Client: Which surface of this Phytophthora RxLR effector protein does my minibinder cover?

Target: MYKRENPNIPTKSVIDTLMTYYSNEALSQVIKNVKKTAVTKTKPTYYENALLDKWAASGKAPAYAVNMLGTSKADQKRLMSIYLEKIKSTASD

Starting binder: HLSEREKMKLLIAREAIDFAMDVIEAGGGSPYYRNLAKPMVLAVLKALFVPPGKPLTDEELEAIKRLIRENDPEAYERLERILQ

Predicted starting complex, target first:
């Protein structure tokens, strides 16, 4: 299984740790708010991808991911496309 | 002289501090998000510096703060703002 975003080890370490202590709901709410106010999208995108990877590995349906993280209809369309690719990649194991 | 492992821990600590500040700022002064940000940064610091299964004591937290202050004073100042 290919690891996500090796050059961003500190960012991944933070979100991985938080995912062991906080619910999907709490982290999703926090990440959505940061996405709305962030000047750049690089860090919120890393946090978002970590949750999507976790959910794909645990078999969450696409509607779950889109409803948890989507901030707009356009964002939901983007998330659906990303998540379907992650499900396909996880299944190729 | 810091090892590469210790340097990486300090980078992760800085990232956690920055994330917690982003959470607070995104919350627009909401107590809910401020009350989430403090435990979030502490959970990461505990994971980095405290052995598994042991609590983050006040003494350990102060030692961690001193390490951050000595090596990344900007991150230290932000951490103090979060922990108020």
């Amino acid at each position: 299984m290919y690891k996500r975003e090796n050059p961003n080890i500190p960012t991944k370490s933070v979100i991985d740790t938080l995912m062991t202590y906080y619910s999907n709901e709490a982290l999703s709410q926090v990440i959505k708010n940061v996405k709305k106010t962030a000047v750049t999208k690089t860090k919120p995108t890393y946090y978002e991808n970590a949750l999507l990877d976790k959910w794909a590995a645990s078999g969450k349906a696409p509607a779950y991911a889109v409803n948890m993280l989507g901030t707009s209809k356009a964002d939901q369309k983007r998330l659906m496309s990303i998540y379907l690719e992650k499900i396909k990649s996880t299944a190729s194991d | 002289h810091l090892s590469e492992r210790e340097k990486m821990k300090l980078l992760i600590a800085r990232e956690a501090i920055d994330f917690a500040m982003d959470v607070i700022e995104a919350g627009g002064g909401s107590p809910y998000y401020r009350n989430l940000a403090k435990p979030m940064v502490l959970a990461v610091l505990k994971a980095l510096f405290v052995p598994p299964g042991k609590p983050l004591t006040d003494e350990e937290l102060e030692a961690i703060k001193r390490l951050i202050r000595e090596n990344d004073p900007e991150a230290y100042e932000r951490l103090e703002r979060i922990l108020q």

Consultant: A mostly helical face, with hydrophobic Val14, Leu18 and Val30 alongside Tyr22, Tyr47 and charged Lys43. Your 84-residue binder meets it with helices 1 and 2. Every structure and binding effect here is a computed prediction, with no measurement behind it.

Client: The first round is p.Ala47Pro, where the binder's helix 2 grazes target Thr17. Can this mutation be regarded as beneficial?

Consultant: Yes, it is predicted to be beneficial, and it becomes the incumbent, the best design so far. Proline still only grazes Thr17. Binder Met8 gains target Ile9 while binder Ala16 eases off target Val14, which doesn't clearly explain the gain.

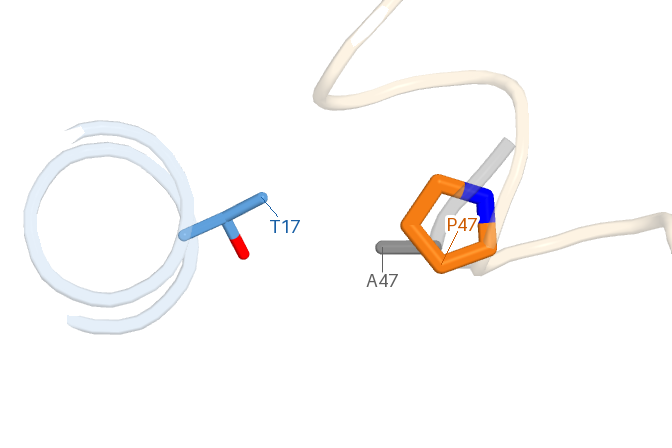
The p.Ala47Pro site by target Thr17, with the old side chain gray, the new one orange and the target blue. These views use one predicted model apiece and draw its polar contacts as dashes; the text follows the consensus of the predictions, so the two can differ.

Client: Binder Glu15 touches target Pro10 and Val14, hydrogen-bonds to Thr11 and Tyr47, and pairs with Lys43. Binder Met40 meets target Leu18 and Tyr22, and binder Val44 meets target Val14, Thr17 and Leu18. Should we expect improvement from p.Glu15Tyr + p.Met40Tyr + p.Val44Ile?

Consultant: No, expect a steep decline, with no dependable placement of the binder. Losing a salt bridge and crowding the hydrophobic contacts could both contribute, but this round cannot separate them.

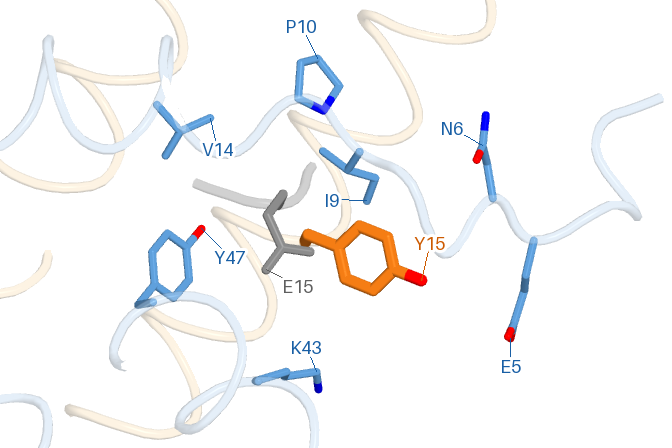
The p.Glu15Tyr site, with target residues including Pro10, Val14, Lys43 and Tyr47.

Client: In helix 1, Ala16 just brushes target Val14. Is binding stronger or weaker with p.Ala16Ile?

Consultant: Weaker, by prediction. Isoleucine rests against Val14 and binder Phe19 gains target Ile31, but binder Glu15 loses its salt bridge to target Lys43. The extra bulk may nudge the helix out of position.

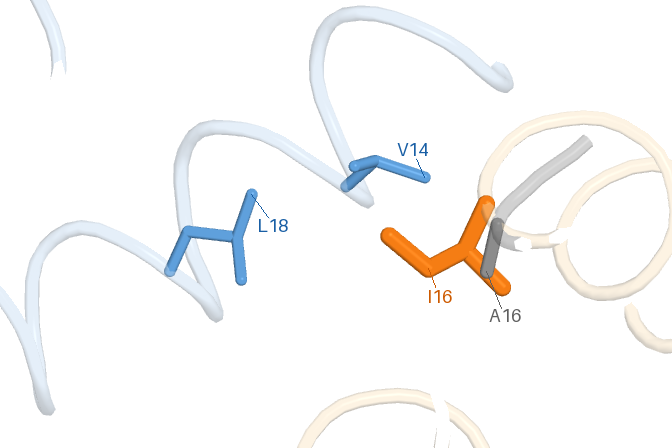
The p.Ala16Ile site beside target Val14 and Leu18.

Client: Imagine only p.Pro39Glu, replacing a helix 2 proline that skims target Tyr22. How would affinity compare?

Consultant: Predicted affinity is higher, so this mutation stays. Glutamate also only skims Tyr22, but binder Leu36 now settles against that ring. Proline lacks the backbone NH that helices use for hydrogen bonding, so removing it may let this stretch sit better.

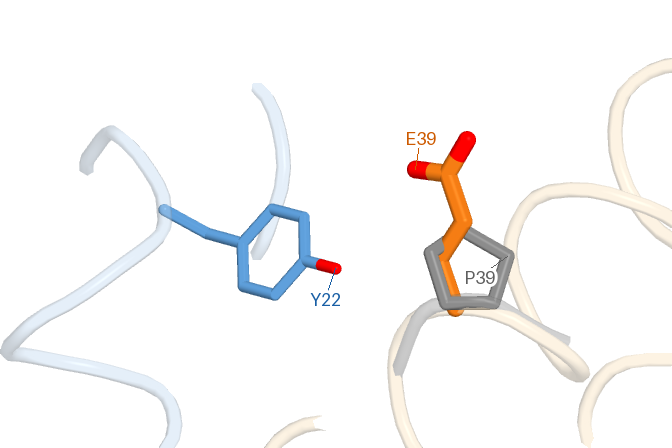
The p.Pro39Glu site beside target Tyr22.

Client: Met8, in helix 1, lies against target Pro10. Does p.Met8Leu bind more or less avidly?

Consultant: About equally, as modelled, so methionine remains. Leucine touches target Ile9 instead, apparently trading one hydrophobic contact for another.

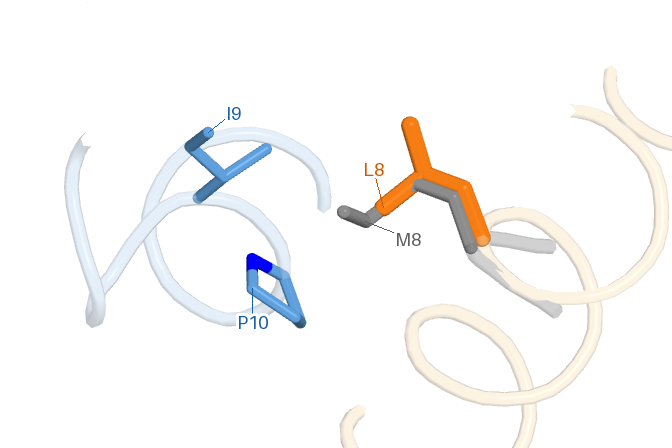
The p.Met8Leu site with target Ile9 and Pro10.

Client: Does p.Met40His, changing the helix 2 residue against target Leu18 and Tyr22, bind more tightly?

Consultant: No, it is predicted to bind far less tightly, and its placement is uncertain. A rigid, polar ring probably substitutes poorly for a flexible, greasy chain on this patch.

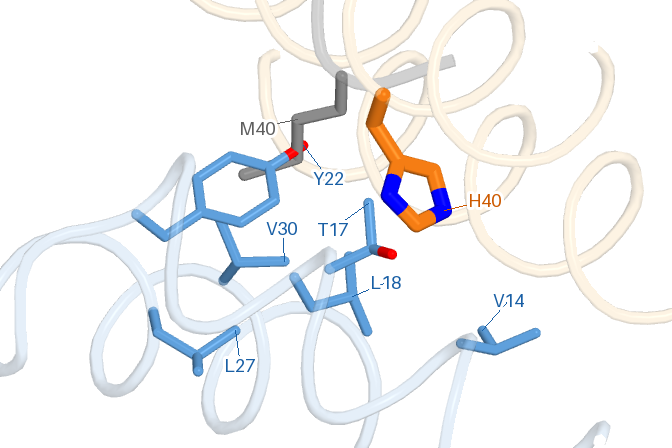
The p.Met40His site, with target residues including Leu18, Tyr22, Leu27 and Val30.

Client: Along helix 2, Leu36 touches target Tyr22, while Met40 and Val44 share target Leu18. Is p.Leu36Trp + p.Met40Lys + p.Val44Glu beneficial?

Consultant: No, it is computed to be severely detrimental, and no reliable complex emerges. Burying two charges against hydrophobic surface is likely costly, though the large tryptophan could also matter.

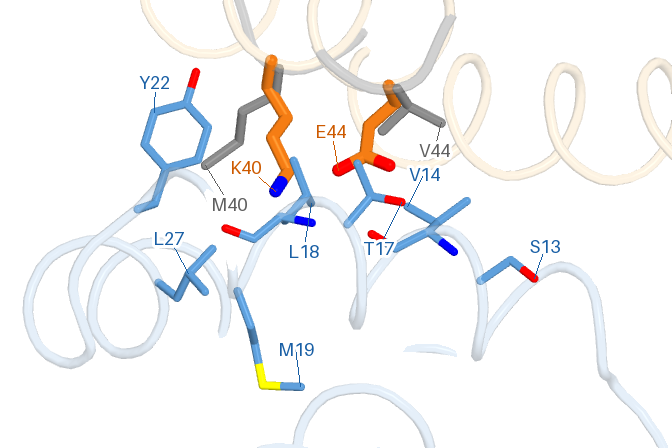
Mutations p.Met40Lys + p.Val44Glu overlaid on the earlier pose, near target Val14, Thr17, Leu18 and Tyr22.

Client: Returning to binder Met8 on target Pro10, should p.Met8Trp improve things?

Consultant: No, expect no meaningful change, and the incumbent stands. Tryptophan covers both target Ile9 and Pro10, suggesting that this position accepts various hydrophobic shapes without rewarding size.

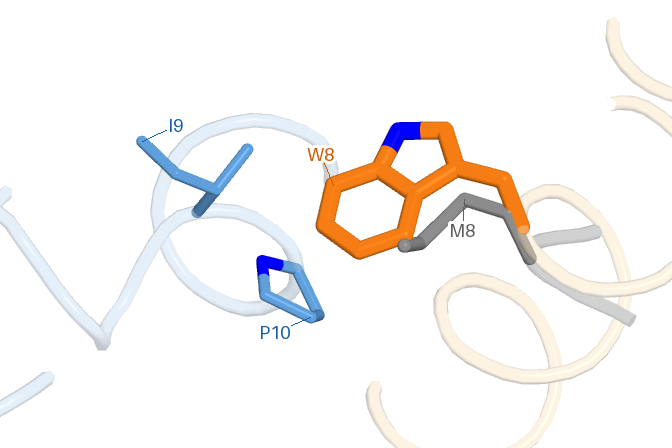
The p.Met8Trp site with target Ile9 and Pro10.

Client: In helix 1, Leu11 touches target Pro10 and Val23 touches target Val30, while binder loop residue Val50 has no consistent partner. Is p.Leu11Ala + p.Val23Ile + p.Val50Ile stronger or weaker?

Consultant: Stronger in the prediction, and all three carry forward. Ala11 and Ile23 keep those partners. Target Val30 gains binder Met40 and loses binder Phe19, and binder Tyr33 drops its hydrogen bond to target Asn33. Repacking around Val30 may help, but no single mutation can take the credit.

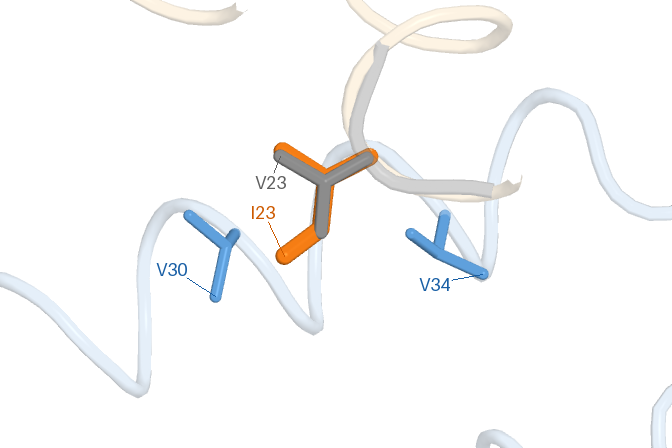
The p.Val23Ile site beside target Val30 and Val34.

Client: Binder Met40 now spans target Leu18, Tyr22 and Val30. How would affinity compare with p.Met40Leu?

Consultant: Expect lower affinity. Leucine keeps Leu18 and Tyr22 but misses Val30. Hydrophobicity alone seems insufficient, and methionine's longer, unbranched reach probably matters.

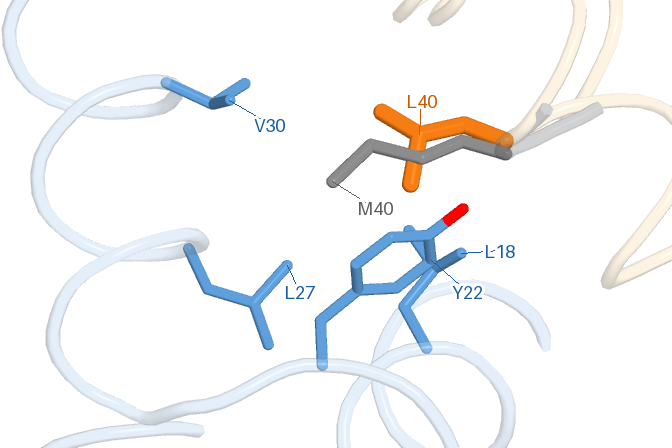
The p.Met40Leu site among target Leu18, Tyr22, Leu27 and Val30.

Client: And p.Ile23Leu, where isoleucine leans on target Val30: does it bind more or less avidly?

Consultant: Less avidly, as computed. Leucine reaches both target Val30 and Val34, yet binder Tyr33 loses Val30. Moving the side chain's branch point may disturb neighbouring packing by more than the added contact is worth.

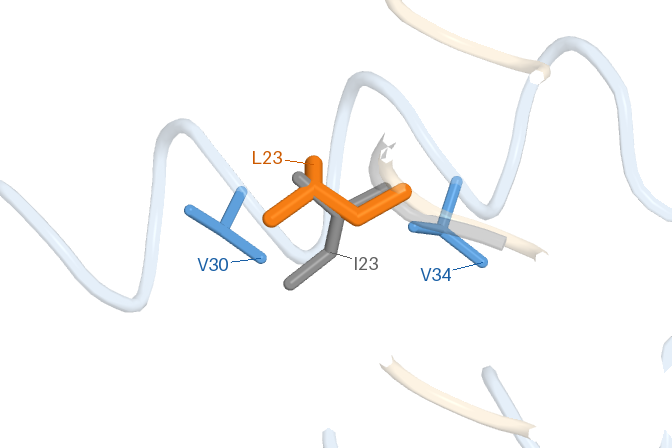
The p.Ile23Leu site beside target Val30 and Val34.

Client: Does p.Met40Tyr alone, replacing that link to target Leu18, Tyr22 and Val30, bind more tightly?

Consultant: No, much less tightly in the model. The binder shifts, with tyrosine meeting target Val14, Leu18 and Tyr47, and helix 1 loses contacts at target Ile9, Pro10 and Ser13. The ring seems too bulky for methionine's place.

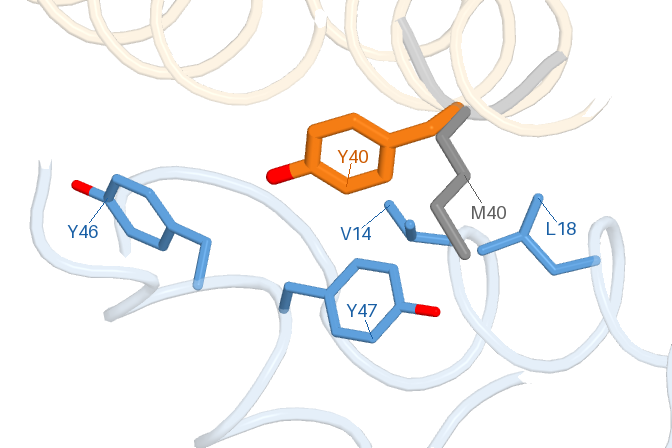
The p.Met40Tyr site, with the old binder overlaid on the new pose, near target Val14, Leu18, Tyr46 and Tyr47.

Client: Ala26, in helix 1, nestles against target Asn33, Val34 and Thr37. Can p.Ala26Lys be considered beneficial?

Consultant: No, it is predicted to be strongly detrimental. Lysine keeps those partners and adds a backbone hydrogen bond with Asn33, while binder Met40 loses target Val30. The contacts hardly explain so large a drop, though a long, charged chain may fit poorly here.

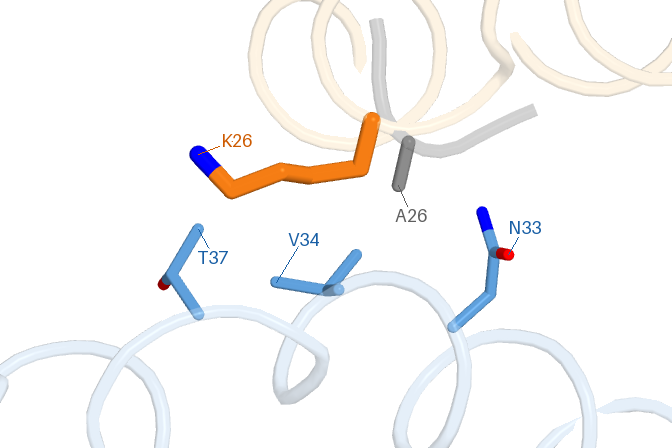
The p.Ala26Lys site against target Asn33, Val34 and Thr37.

Client: Binder Ile12 touches target Pro10 and Ser13, Ala16 now rests on target Val14, and Ala26 sits as before. Should p.Ile12Thr + p.Ala16Leu + p.Ala26Lys improve the binder?

Consultant: No, expect a large decline, without a trustworthy docking arrangement. Lys26 is damaging alone and may suffice, so the effects of the other two remain unresolved.

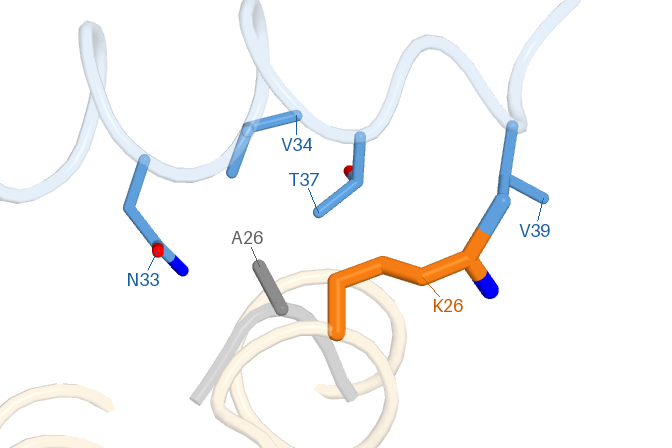
The p.Ala26Lys site with target Asn33, Val34, Thr37 and Val39.

Client: Val44, in helix 2, sits among target Val14, Thr17 and Leu18. Stronger or weaker with p.Val44Tyr?

Consultant: Far weaker, by prediction, and the binder finds no convincing position. A space that suits valine probably cannot hold a phenol ring.

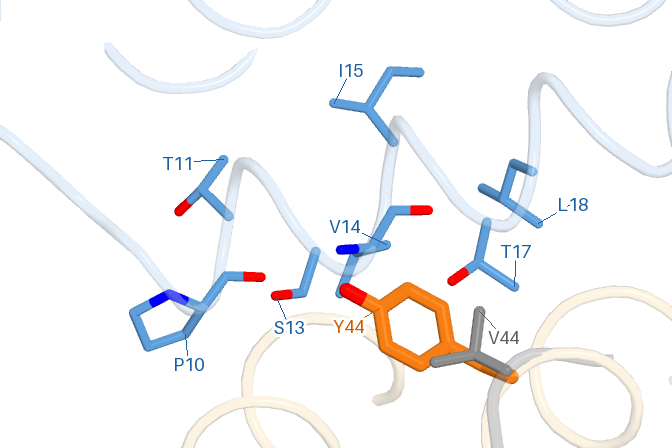
Mutation p.Val44Tyr overlaid on the earlier pose, near target Val14, Thr17 and Leu18.

Client: Imagine p.Val44Leu instead, facing those same target residues. How would affinity compare?

Consultant: Modelled affinity is much lower. Leucine retains those partners, but binder Ala11 loses target Pro10 and binder Ala16 loses target Val14. Even one extra carbon, with different branching, may lever helix 1 away.

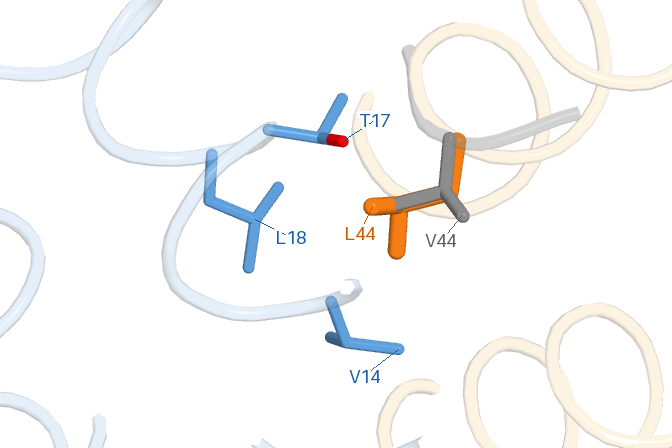
The p.Val44Leu site among target Val14, Thr17 and Leu18.

Client: Binder Glu15 bonds with target Lys43 and Tyr47, while binder Tyr33 and Leu36 touch target Val30 and Tyr22 respectively. Does p.Glu15Lys + p.Tyr33Met + p.Leu36His bind more or less avidly?

Consultant: Far less avidly, as predicted. Lys15 retains only target Pro10, Met33 merely brushes target Asn33, and His36 has no stable partner. Reversing the charge beside Lys43 plausibly hurts, but the lost helix 2 packing could too.

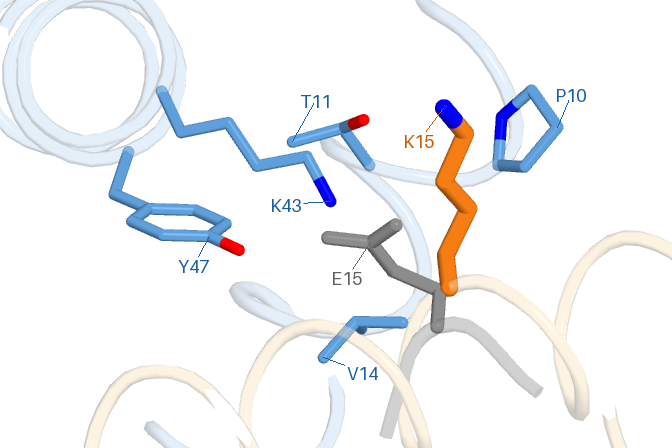
The p.Glu15Lys site with target Pro10, Thr11, Val14, Lys43 and Tyr47.

Client: Binder Met8 covers target Ile9 and Pro10, Ala11 shares that proline, and Ala16 meets target Val14. Does p.Met8Glu + p.Ala11His + p.Ala16Arg bind more tightly?

Consultant: No, expect far looser binding, with no well-defined complex. All three put polar or charged groups against nonpolar surface, a likely cost that cannot be assigned to any one.

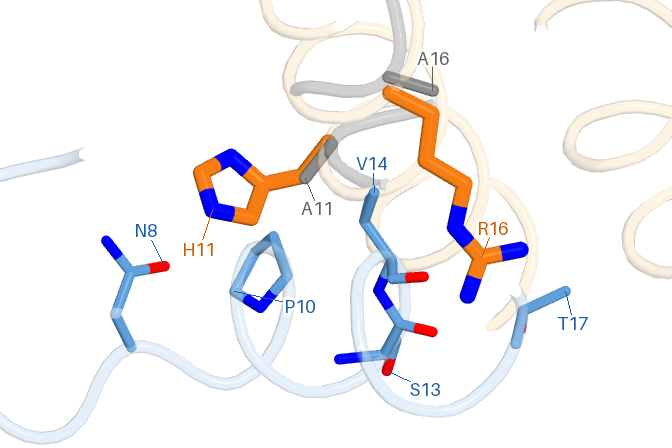
Mutations p.Ala11His + p.Ala16Arg overlaid on the earlier pose, near target Pro10, Ser13, Val14 and Thr17.

Client: Is p.Ala26Ser beneficial, where alanine meets target Asn33, Val34 and Thr37?

Consultant: No, it is computed to be inconsequential, so alanine stays. Serine keeps the same partners. Binder Asp22 gains a hydrogen bond to target Tyr47, and binder Met40 loses target Val30. Set beside lysine, this suggests the site tolerates polarity in a small, uncharged residue.

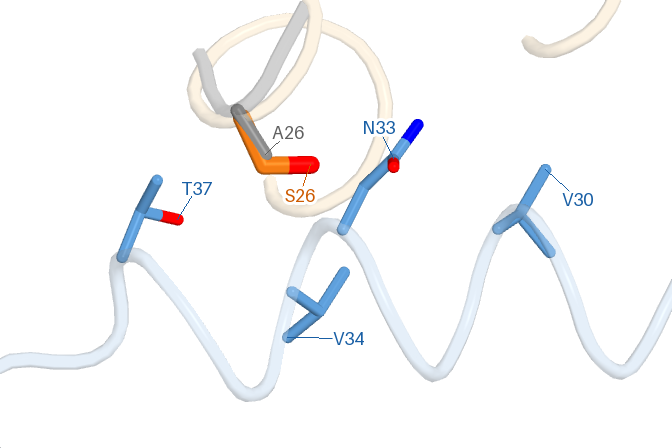
The p.Ala26Ser site with target Val30, Asn33, Val34 and Thr37.

Client: Which design comes out best?

Consultant: The one carrying p.Leu11Ala + p.Val23Ile + p.Pro39Glu + p.Ala47Pro + p.Val50Ile. Its predicted binding is far better than the starting design's, and its interface is confidently modelled.

Its sequence is: HLSEREKMKLAIAREAIDFAMDIIEAGGGSPYYRNLAKEMVLAVLKPLFIPPGKPLTDEELEAIKRLIRENDPEAYERLERILQ

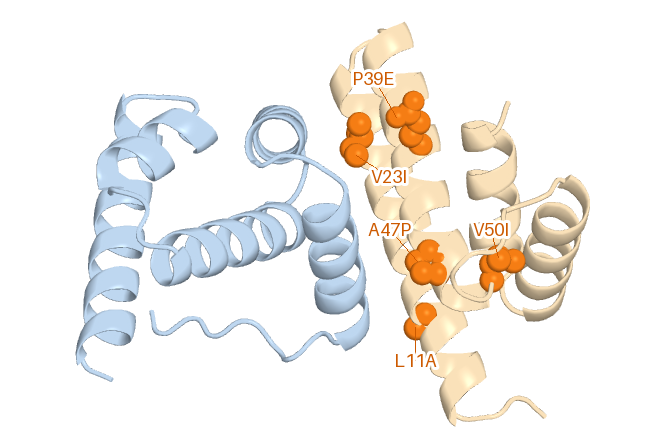
The final complex, with the target pale blue, the binder pale orange and side chains that differ from the start as orange spheres.

Client: What does this target want from a binder?

Consultant: The predictions favor closely fitted hydrophobic side chains: flexible Met40 across target Leu18, Tyr22 and Val30, compact Val44 against target Val14, Thr17 and Leu18, and isoleucine over leucine at binder position 23. Binder Phe19, against target Leu18 and Tyr47, and acidic Glu15 and Asp18, paired with target Lys43, also support the interface, though none is tested alone.

They favor small residues at binder positions 16 and 26, glutamate over proline at 39 and proline over alanine at 47, while position 8 accepts several hydrophobic shapes. They argue against rings at 40, extra bulk at 16 or 44, lysine at 26 and, less certainly, charges on the hydrophobic face or a positive residue opposite target Lys43.